# Antibody variants against a bacterial DOPA 4,5-dioxygenase

Target, DOPA 4,5-dioxygenase: MMKEDTINIVGFHAHIYFDADNRDAAARVREGLTQFEVQLGRWHDKPIGPHPQAMYQVAFLPDQFGKVVPWLMLNREGLDILIHPETGDDVADHTKHSLWLGEKLELNVEFLRPRTANASLRSIRAQGEGVTPE

Starting antibody Fv, numbered sequentially along each chain: VH: EVQLVESGGGLVQPGRSLRLSCAASGFTFSTYDMNWVRQAPGKGLEWVSGIDSDYNIISYADSVQGRFTISRDNGKNSLYLQMNSLRAEDTALYFCAKESLQLGGGPAMGVWGQGTMVTVSS VL: QSELTQPRSVSGSPGQSVTISCTGSSSNIGGDNDVHWYQQHPGKAPKLLISGNSYRASGVPDRFSGSKSGNTASLTISGLQAEDEADYYCQSYDGNTQREVFGTGTDVTVL

A model of the two together, with the target as the first chain:
């Protein structure tokens, strides 16, 4: 057998997106998720990193996927949800490996691992290394 | 055993710079978010800065924004804090803290180093 | 308001209970972010006691308990013992400023 791609998945993240109008729905979904073995992240009430709106993260191991994801399909209350694996390739995991419930949102990809072209634009991404932009 | 060891503190004059290091061992450093927390003599804890495991999200307290730079080197299992334009109010014991993954709640600072002392005085 | 408010000190006799309050705002504790509690003995680093409002860290005795309601969290130490004399800090996350925030700290004295 050539590859064992699913064996390389060490876990999953779900991102529950909301805004000020439906934050109560996000809270109800979060409460329901406590019935499963999940790690609930911080409430981000503003966009952060690649995420274009408010959200919180849910992390879980592969043995929870068949419990958590069907429950979200039935109980998301219209919220948009990104579900992705953790494979070590953050760009692929948030793009070609991703699963969306509801509307697919446009992620801010500049916060994911930079592509080679972006690294060559004379931008000094390693600002903590004391190098200034040209 | 999970360990965090800070170094690089010392006595410096205002306006000068210091670089703190935190050496991590006993866990997979690259998968955990890390924080710096400081404590002025006789005072409480103040969060300074945090960095996520993949360098995508970095945050700073208002009091240090623009002067301090957090960074990490996952190959060396090390966390850093570059402190520029130091002021007397930056005098504190600086702790390195590892976030812990928690069931049912947000991440907490589960492991702390012993701290390294920074004194900024004329 | 980037701090969570705690009483400066509380005291109790051995075997009694003490409760420490931690009050924040609608953008941190009241914004559904969890509260964590730390114990710090003099000259020592802080130690995680409670995470996720009420979940005891490994090795923490069950006489330590936590709760949260609205903008306020509470740490209760029942059956107070001499070794519980220390400083206690709450901590949460502010979802609007996107920063960690500590409480002002409480000095617990065992009489």
């Amino acid at each position: 057998m050539m590859k064992e791609d699913t064996i390389n998945i060490v876990g999953f993240h779900a991102h529950i997106y909301f805004d000020a109008d439906n934050r109560d729905a996000a809270a109800r979904v979060r409460e329901g998720l406590t019935q499963f073995e999940v790690q609930l992240g911080r409430w981000h009430d503003k966009p952060i990193g690649p995420h274009p709106q408010a959200m919180y993260q849910v992390a879980f191991l592969p043995d929870q996927f068949g419990k958590v994801v069907p429950w979200l399909m039935l109980n998301r209350e219209g919220l948009d949800i990104l579900i992705h694996p953790e494979t070590g390739d953050d760009v692929a995991d948030h793009t070609k490996h991703s699963l969306w419930l509801g509307e697919k949102l446009e992620l801010n990809v500049e916060f994911l691992r930079p592509r080679t072209a972006n690294a060559s634009l004379r931008s000094i991404r390693a600002q903590g290394e004391g190098v200034t932009p040209e | 055993e999970v360990q965090l060891v800070e170094s690089g503190g010392g006595l410096v004059q205002p306006g000068r710079s210091l670089r703190l290091s935190c050496a991590a061992s006993g866990f997979t450093f690259s998968t955990y978010d890390m924080n710096w927390v400081r404590q002025a003599p006789g005072k409480g804890l103040e969060w300074v800065s945090g960095i996520d495991s993949d360098y995508n999200i970095i945050s700073y307290a208002d009091s240090v924004q623009g002067r301090f730079t957090i960074s990490r080197d996952n190959g060396k299992n090390s966390l850093y804090l570059q402190m520029n334009s130091l002021r007397a109010e930056d005098t504190a014991l600086y702790f390195c803290a590892k976030e812990s993954l928690q069931l049912g709640g947000g991440p907490a600072m589960g492991v702390w180093g012993q701290g390294t002392m920074v004194t900024v005085s004329s | 308001q980037s701090e969570l408010t705690q009483p400066r000190s509380v005291s109790g006799s051995p075997g009694q209970s003490v409760t420490i309050s931690c009050t924040g705002s609608s953008s941190n504790i009241g914004g559904d972010n969890d509260v964590h509690w730390y114990q710090q003995h003099p000259g020592k680093a802080p130690k995680l006691l409670i995470s996720g409002n009420s979940y005891r860290a490994s090795g923490v005795p069950d006489r330590f308990s936590g709760s949260k309601s609205g903008n306020t969290a509470s740490l209760t130490i029942s059956g107070l013992q001499a070794e519980d004399e220390a400083d206690y800090y709450c901590q949460s996350y502010d979802g609007n400023t996107q920063r960690e925030v500590f409480g002002t700290g409480t000095d617990v004295t065992v009489l």

Every structure and outcome here is computed, and none is measured.

## 1. Heavy Asn56 to Ile

Problem: Is the heavy Asn56 to Ile variant a poorer binder than the starting design?

Solution: Yes, it is predicted to be poorer. In CDR-H2, asparagine only grazes target Phe111 and Leu112, whereas isoleucine presses against Pro50, Asp90 and Leu112. The pose shifts and light Asn96 loses its hydrogen bond to target Lys46, suggesting that branched bulk fits badly here. The start remains the current lead.

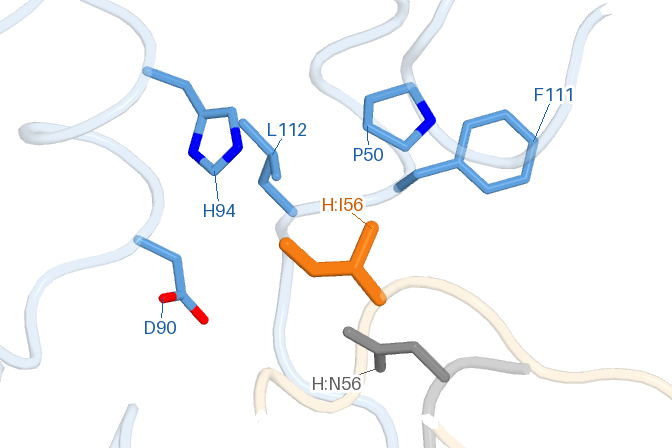
Heavy Asn56 (gray) to Ile (orange), with target Pro50, Asp90 and Leu112 (blue). Each close-up shows one of several predicted models, with close polar atoms joined by dashes; the description keeps to bonds found in a majority of the models.

## 2. Heavy Leu101 to His

Problem: How does heavy Leu101 to His alter the interaction with the target?

Solution: Predicted binding is essentially unaltered. This CDR-H3 residue still rests on target Gln39, now with a hydrogen bond. The shifted pose loses the bond from light Asn96 to target Lys46, perhaps cancelling the gain. The edit is dropped.

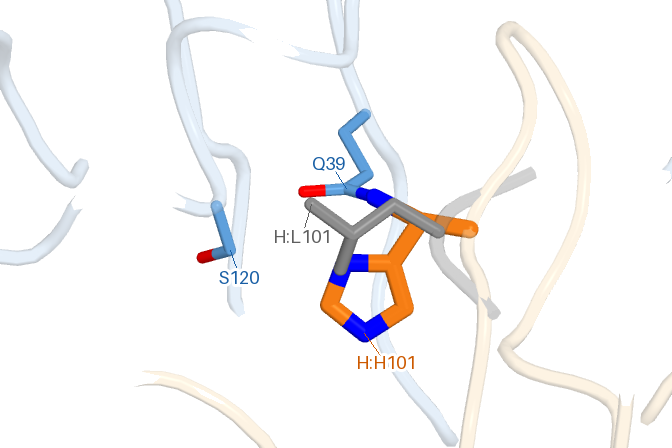
Heavy Leu101 to His, with target Gln39 and Ser120.

## 3. Heavy Ile57 to Leu

Problem: How would you rate heavy Ile57 to Leu for binding?

Solution: Neutral, the prediction says. Both isomers cover target Ile48 and Gly49 from CDR-H2, so either hydrophobic shape seems adequate. Leucine also reaches target Phe111, and heavy Asp54 gains a salt bridge to target Arg115, without evident benefit. Isoleucine stays.

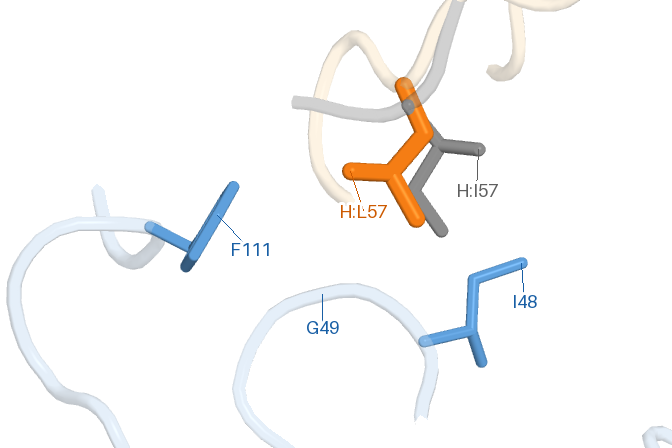
Heavy Ile57 to Leu, with target Ile48, Gly49 and Phe111.

## 4. Light Tyr93 to Val

Problem: Should the light Tyr93 to Val variant bind worse than the current lead?

Solution: Yes, it is expected to bind far worse. The CDR-L3 tyrosine lies against target Arg42 and His44 and hydrogen-bonds to the histidine. With valine, no reliable pose emerges. Its short side chain presumably replaces neither ring nor hydroxyl, and tyrosine is kept.

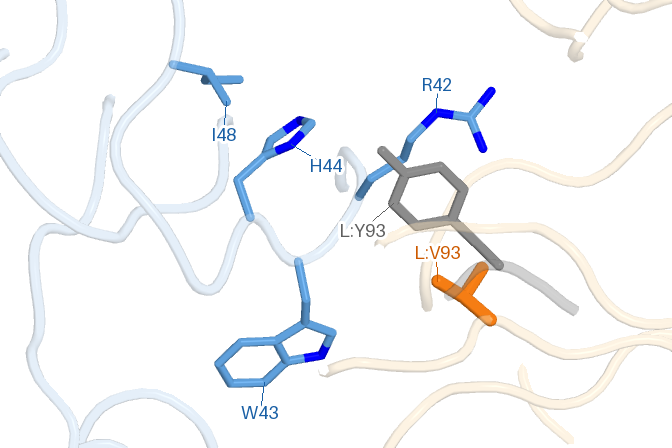
Light Tyr93 to Val, with target Arg42, Trp43 and His44.

## 5. Light Gly31 to Trp and Tyr93 to Trp

Problem: With light Gly31 and Tyr93 both changed to Trp, does the antibody bind less well?

Solution: Yes, less well, as modelled. In CDR-L1, Trp31 keeps glycine's backbone bond to target Arg23 and adds packing. Trp93 still covers target Arg42 and His44, but its hydrogen bond moves to the Trp43 backbone. The pose shifts, breaking the salt bridge from light Asp32 to target Arg23 and the bond from light Asn33 to target Trp43. Crowding is plausible, though neither edit can be blamed alone. Both are dropped.

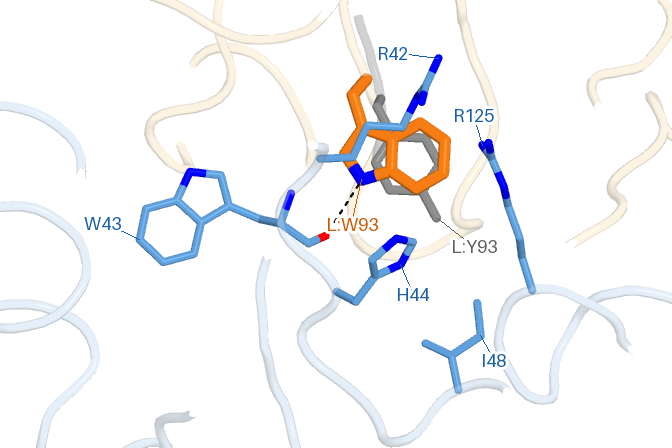
Light Tyr93 to Trp, with target Arg42, Trp43 and His44.

## 6. Heavy Leu101 to Trp and Ala108 to Tyr

Problem: Is the variant pairing heavy Leu101 to Trp with Ala108 to Tyr worse at binding?

Solution: No, it is predicted to be better. Trp101 extends leucine's contact with target Gln39 to Leu40 and Gly41. Also in CDR-H3, Tyr108 bonds to the backbone of target Gly130, where alanine has no steady partner. In the shifted pose, heavy Tyr55 gains hydrogen bonds to target His15 and His51. Broader coverage may explain the gain, and the pair enters the current lead together.

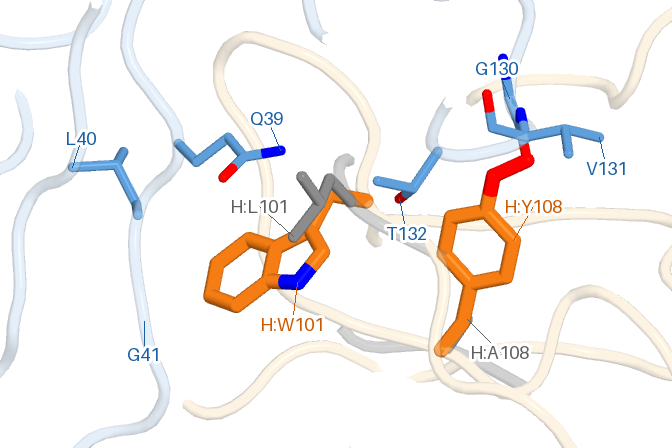
Heavy Leu101 to Trp and Ala108 to Tyr, with target Gln39, Leu40, Gly41 and Gly130.

## 7. Heavy Tyr55 to Phe

Problem: Is the heavy Tyr55 to Phe variant a poorer binder than the current lead?

Solution: No, it is computed to be about equivalent. Removing this CDR-H2 hydroxyl forfeits hydrogen bonds to target His15, His51 and His94. The ring still meets target Pro50, His94 and Leu112 and adds Asp90 and Phe111, so packing may compensate. Tyrosine stays.

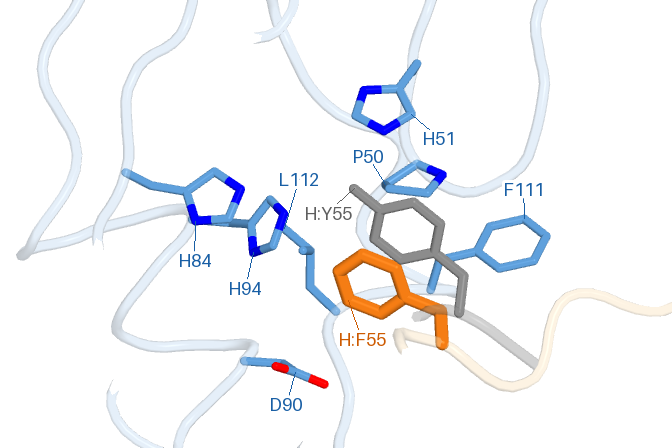
Heavy Tyr55 to Phe, with target Pro50, His51, His94 and Leu112.

## 8. Light Gly31 to Asn

Problem: What does light Gly31 to Asn do to the interaction?

Solution: The predicted interaction is diminished. Asparagine retains the backbone bond to target Arg23 and adds hydrogen bonds to Arg23 and Asp45. Elsewhere, however, heavy Tyr55 loses its bonds to target His15 and His51. Since Phe55 manages without those, the contacts do not readily explain the decline. Glycine is kept.

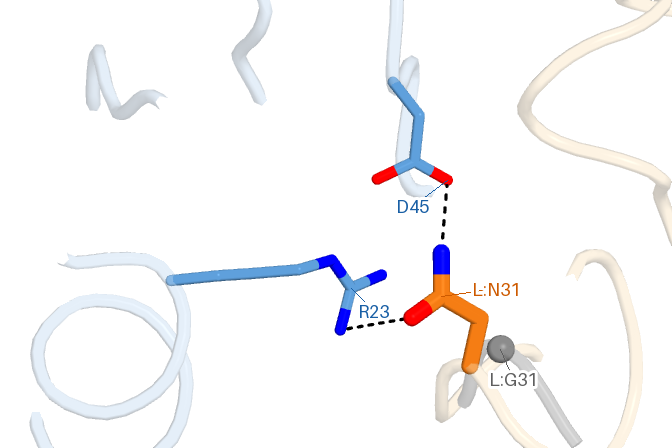
Light Gly31 to Asn, with target Arg23 and Asp45.

## 9. Heavy Trp101 to Lys

Problem: How does heavy Trp101 to Lys rate as an edit?

Solution: Its modelled effect is roughly neutral. Lysine holds on to target Gln39 but gives up Leu40 and Gly41. Every residue tried here touches Gln39, and tryptophan's wider reach appears dispensable in this setting. The current lead is unchanged.

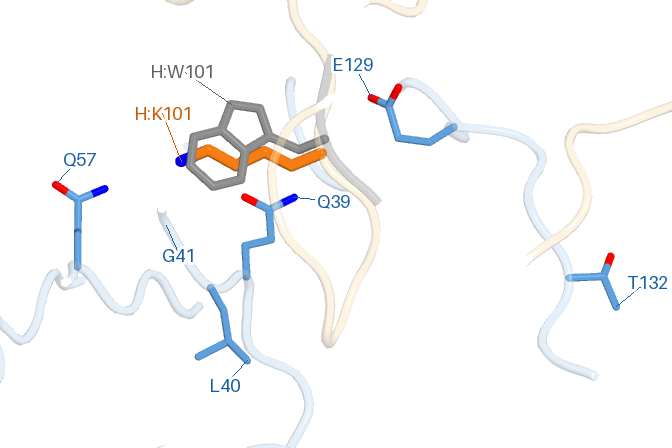
Heavy Trp101 to Lys, with target Gln39, Leu40 and Gly41.

## 10. Light Gln98 to Arg

Problem: Should we expect light Gln98 to Arg to worsen binding?

Solution: Yes, the prediction is worse. The CDR-L3 glutamine bonds to the backbone of target Lys46 and leans on Ile48. Arginine touches both but bonds to the Pro47 backbone instead, while heavy Tyr55 loses hold of target His51. The longer side chain may be what displaces the pose. Glutamine stays.

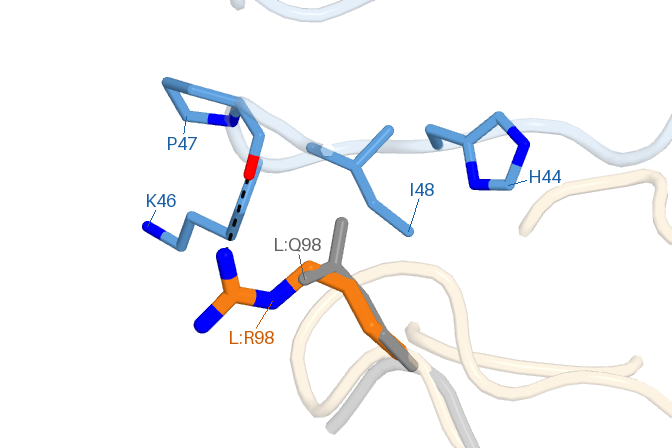
Light Gln98 to Arg, with target Lys46, Pro47 and Ile48.

## 11. Heavy Asp54 to Gln

Problem: Does the heavy Asp54 to Gln variant bind less well than the current lead?

Solution: No, it is predicted to bind better. The CDR-H2 aspartate hydrogen-bonds to target Gln57 but sits near the similarly charged Glu86. Neutral glutamine rests against target Arg122, and light Asn96 regains its bond to target Lys46. Relief of repulsion is a likely reason, and this variant becomes the current lead.

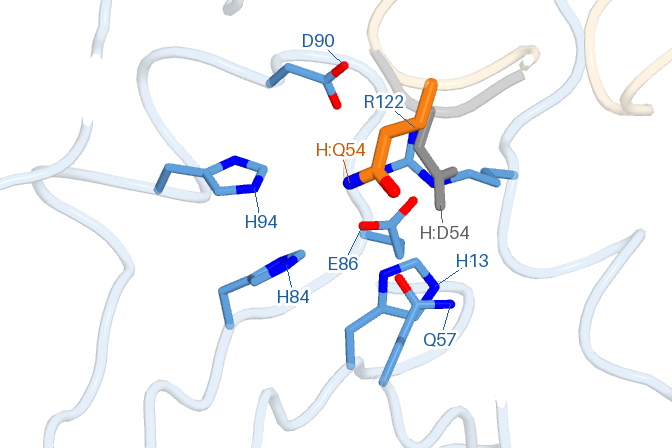
Heavy Asp54 to Gln, with target Gln57, Glu86 and Arg122.

## 12. Heavy Tyr55 to Arg and light Asn33 to Asp

Problem: Is binding worse with heavy Tyr55 to Arg plus light Asn33 to Asp?

Solution: Yes, computed binding is far worse. Tyrosine nestles among target Pro50, His51, His94 and Leu112, whereas arginine merely brushes Arg113. In CDR-L1, Asp33 preserves asparagine's contacts with target Trp43. The pose shifts, and heavy Ile57 and Trp101 lose some packing. The missing ring may matter, but so may either new charge, since the edits come together. Neither is kept.

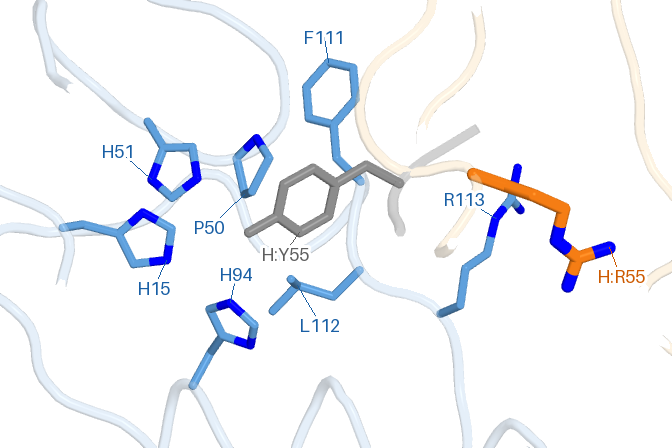
Heavy Tyr55 to Arg, with target Pro50, His51, His94 and Arg113.

## 13. Heavy Lys98 to Pro

Problem: Does heavy Lys98 to Pro make a poorer binder?

Solution: Yes, a poorer one is predicted. At the base of CDR-H3, lysine forms a salt bridge with target Glu129. Proline finds no lasting contact, and heavy Gln102 parts from target Val131. Lost charge and a constrained backbone could both contribute. Lysine stays.

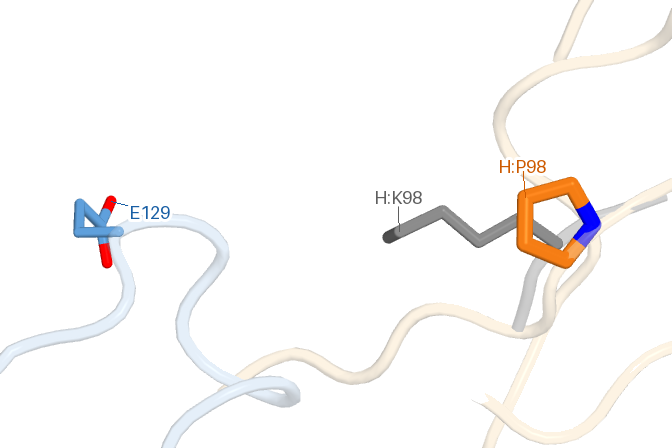
Heavy Lys98 to Pro, with target Glu129.

## 14. Heavy Asn56 to Gly and light Asp32 to Gly

Problem: How do heavy Asn56 to Gly and light Asp32 to Gly together alter the interaction?

Solution: The modelled interaction is enhanced. Heavy position 56 gives up its contact with target Arg113, and light position 32, in CDR-L1, now only skims target Trp43. Meanwhile, heavy Thr31 and Gln54 gain packing against target Ala119 and Arg115, respectively. Smaller, more flexible residues may let the loops settle, though their separate contributions are unknown. Both edits are kept.

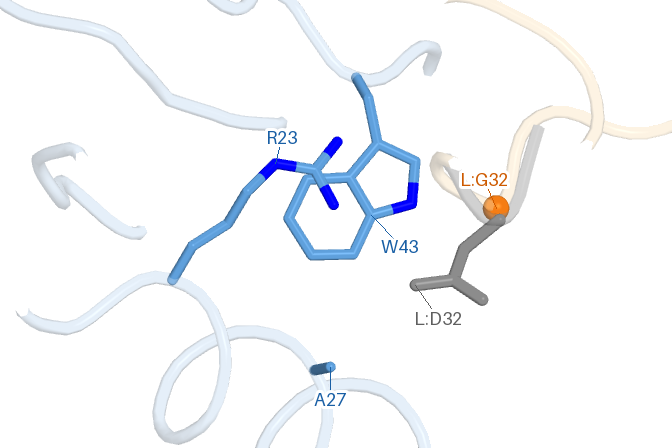
Light Asp32 to Gly, with target Arg23, Ala27 and Trp43.

## What the predictions favor

Variant 14 is the best overall, with far better predicted binding than the start. It carries heavy Gln54, Gly56, Trp101 and Tyr108, and light Gly32.

Its sequence: VH: EVQLVESGGGLVQPGRSLRLSCAASGFTFSTYDMNWVRQAPGKGLEWVSGIDSQYGIISYADSVQGRFTISRDNGKNSLYLQMNSLRAEDTALYFCAKESWQLGGGPYMGVWGQGTMVTVSS VL: QSELTQPRSVSGSPGQSVTISCTGSSSNIGGGNDVHWYQQHPGKAPKLLISGNSYRASGVPDRFSGSKSGNTASLTISGLQAEDEADYYCQSYDGNTQREVFGTGTDVTVL

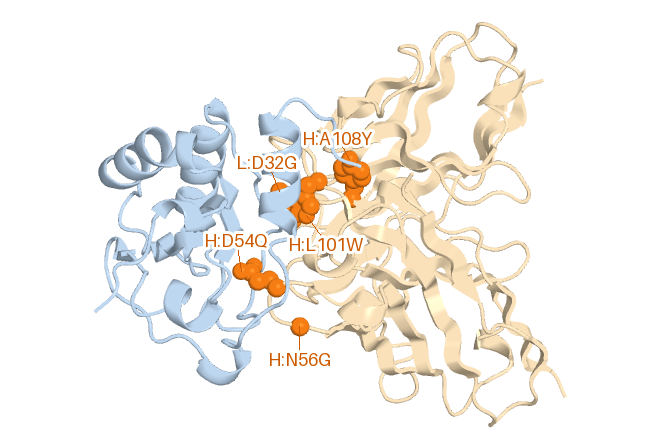
The final complex, with the target pale blue, the binder pale orange and side chains that differ from the start as orange spheres.

The predictions favor a grip on the target loop from Arg42 to Gly49. Acidic heavy Glu99 and light Glu100 pair with target Arg42, light Tyr93 supplies a ring and hydroxyl at target His44, and light Gln98 offers an amide to the backbone. Heavy position 57 accepts isoleucine or leucine.

On the heavy chain, they also favor an aromatic ring at 55, neutral glutamine at 54 beside target Glu86, and lysine at 98, while 101 is tolerant. Glycine suits light 31 and, as a pair, heavy 56 and light 32.

They disfavor valine at light 93, arginine at light 98, isoleucine at heavy 56, proline at heavy 98, and heavy Arg55 combined with light Asp33. Added local contacts are a poor guide unless the rest of the interface holds.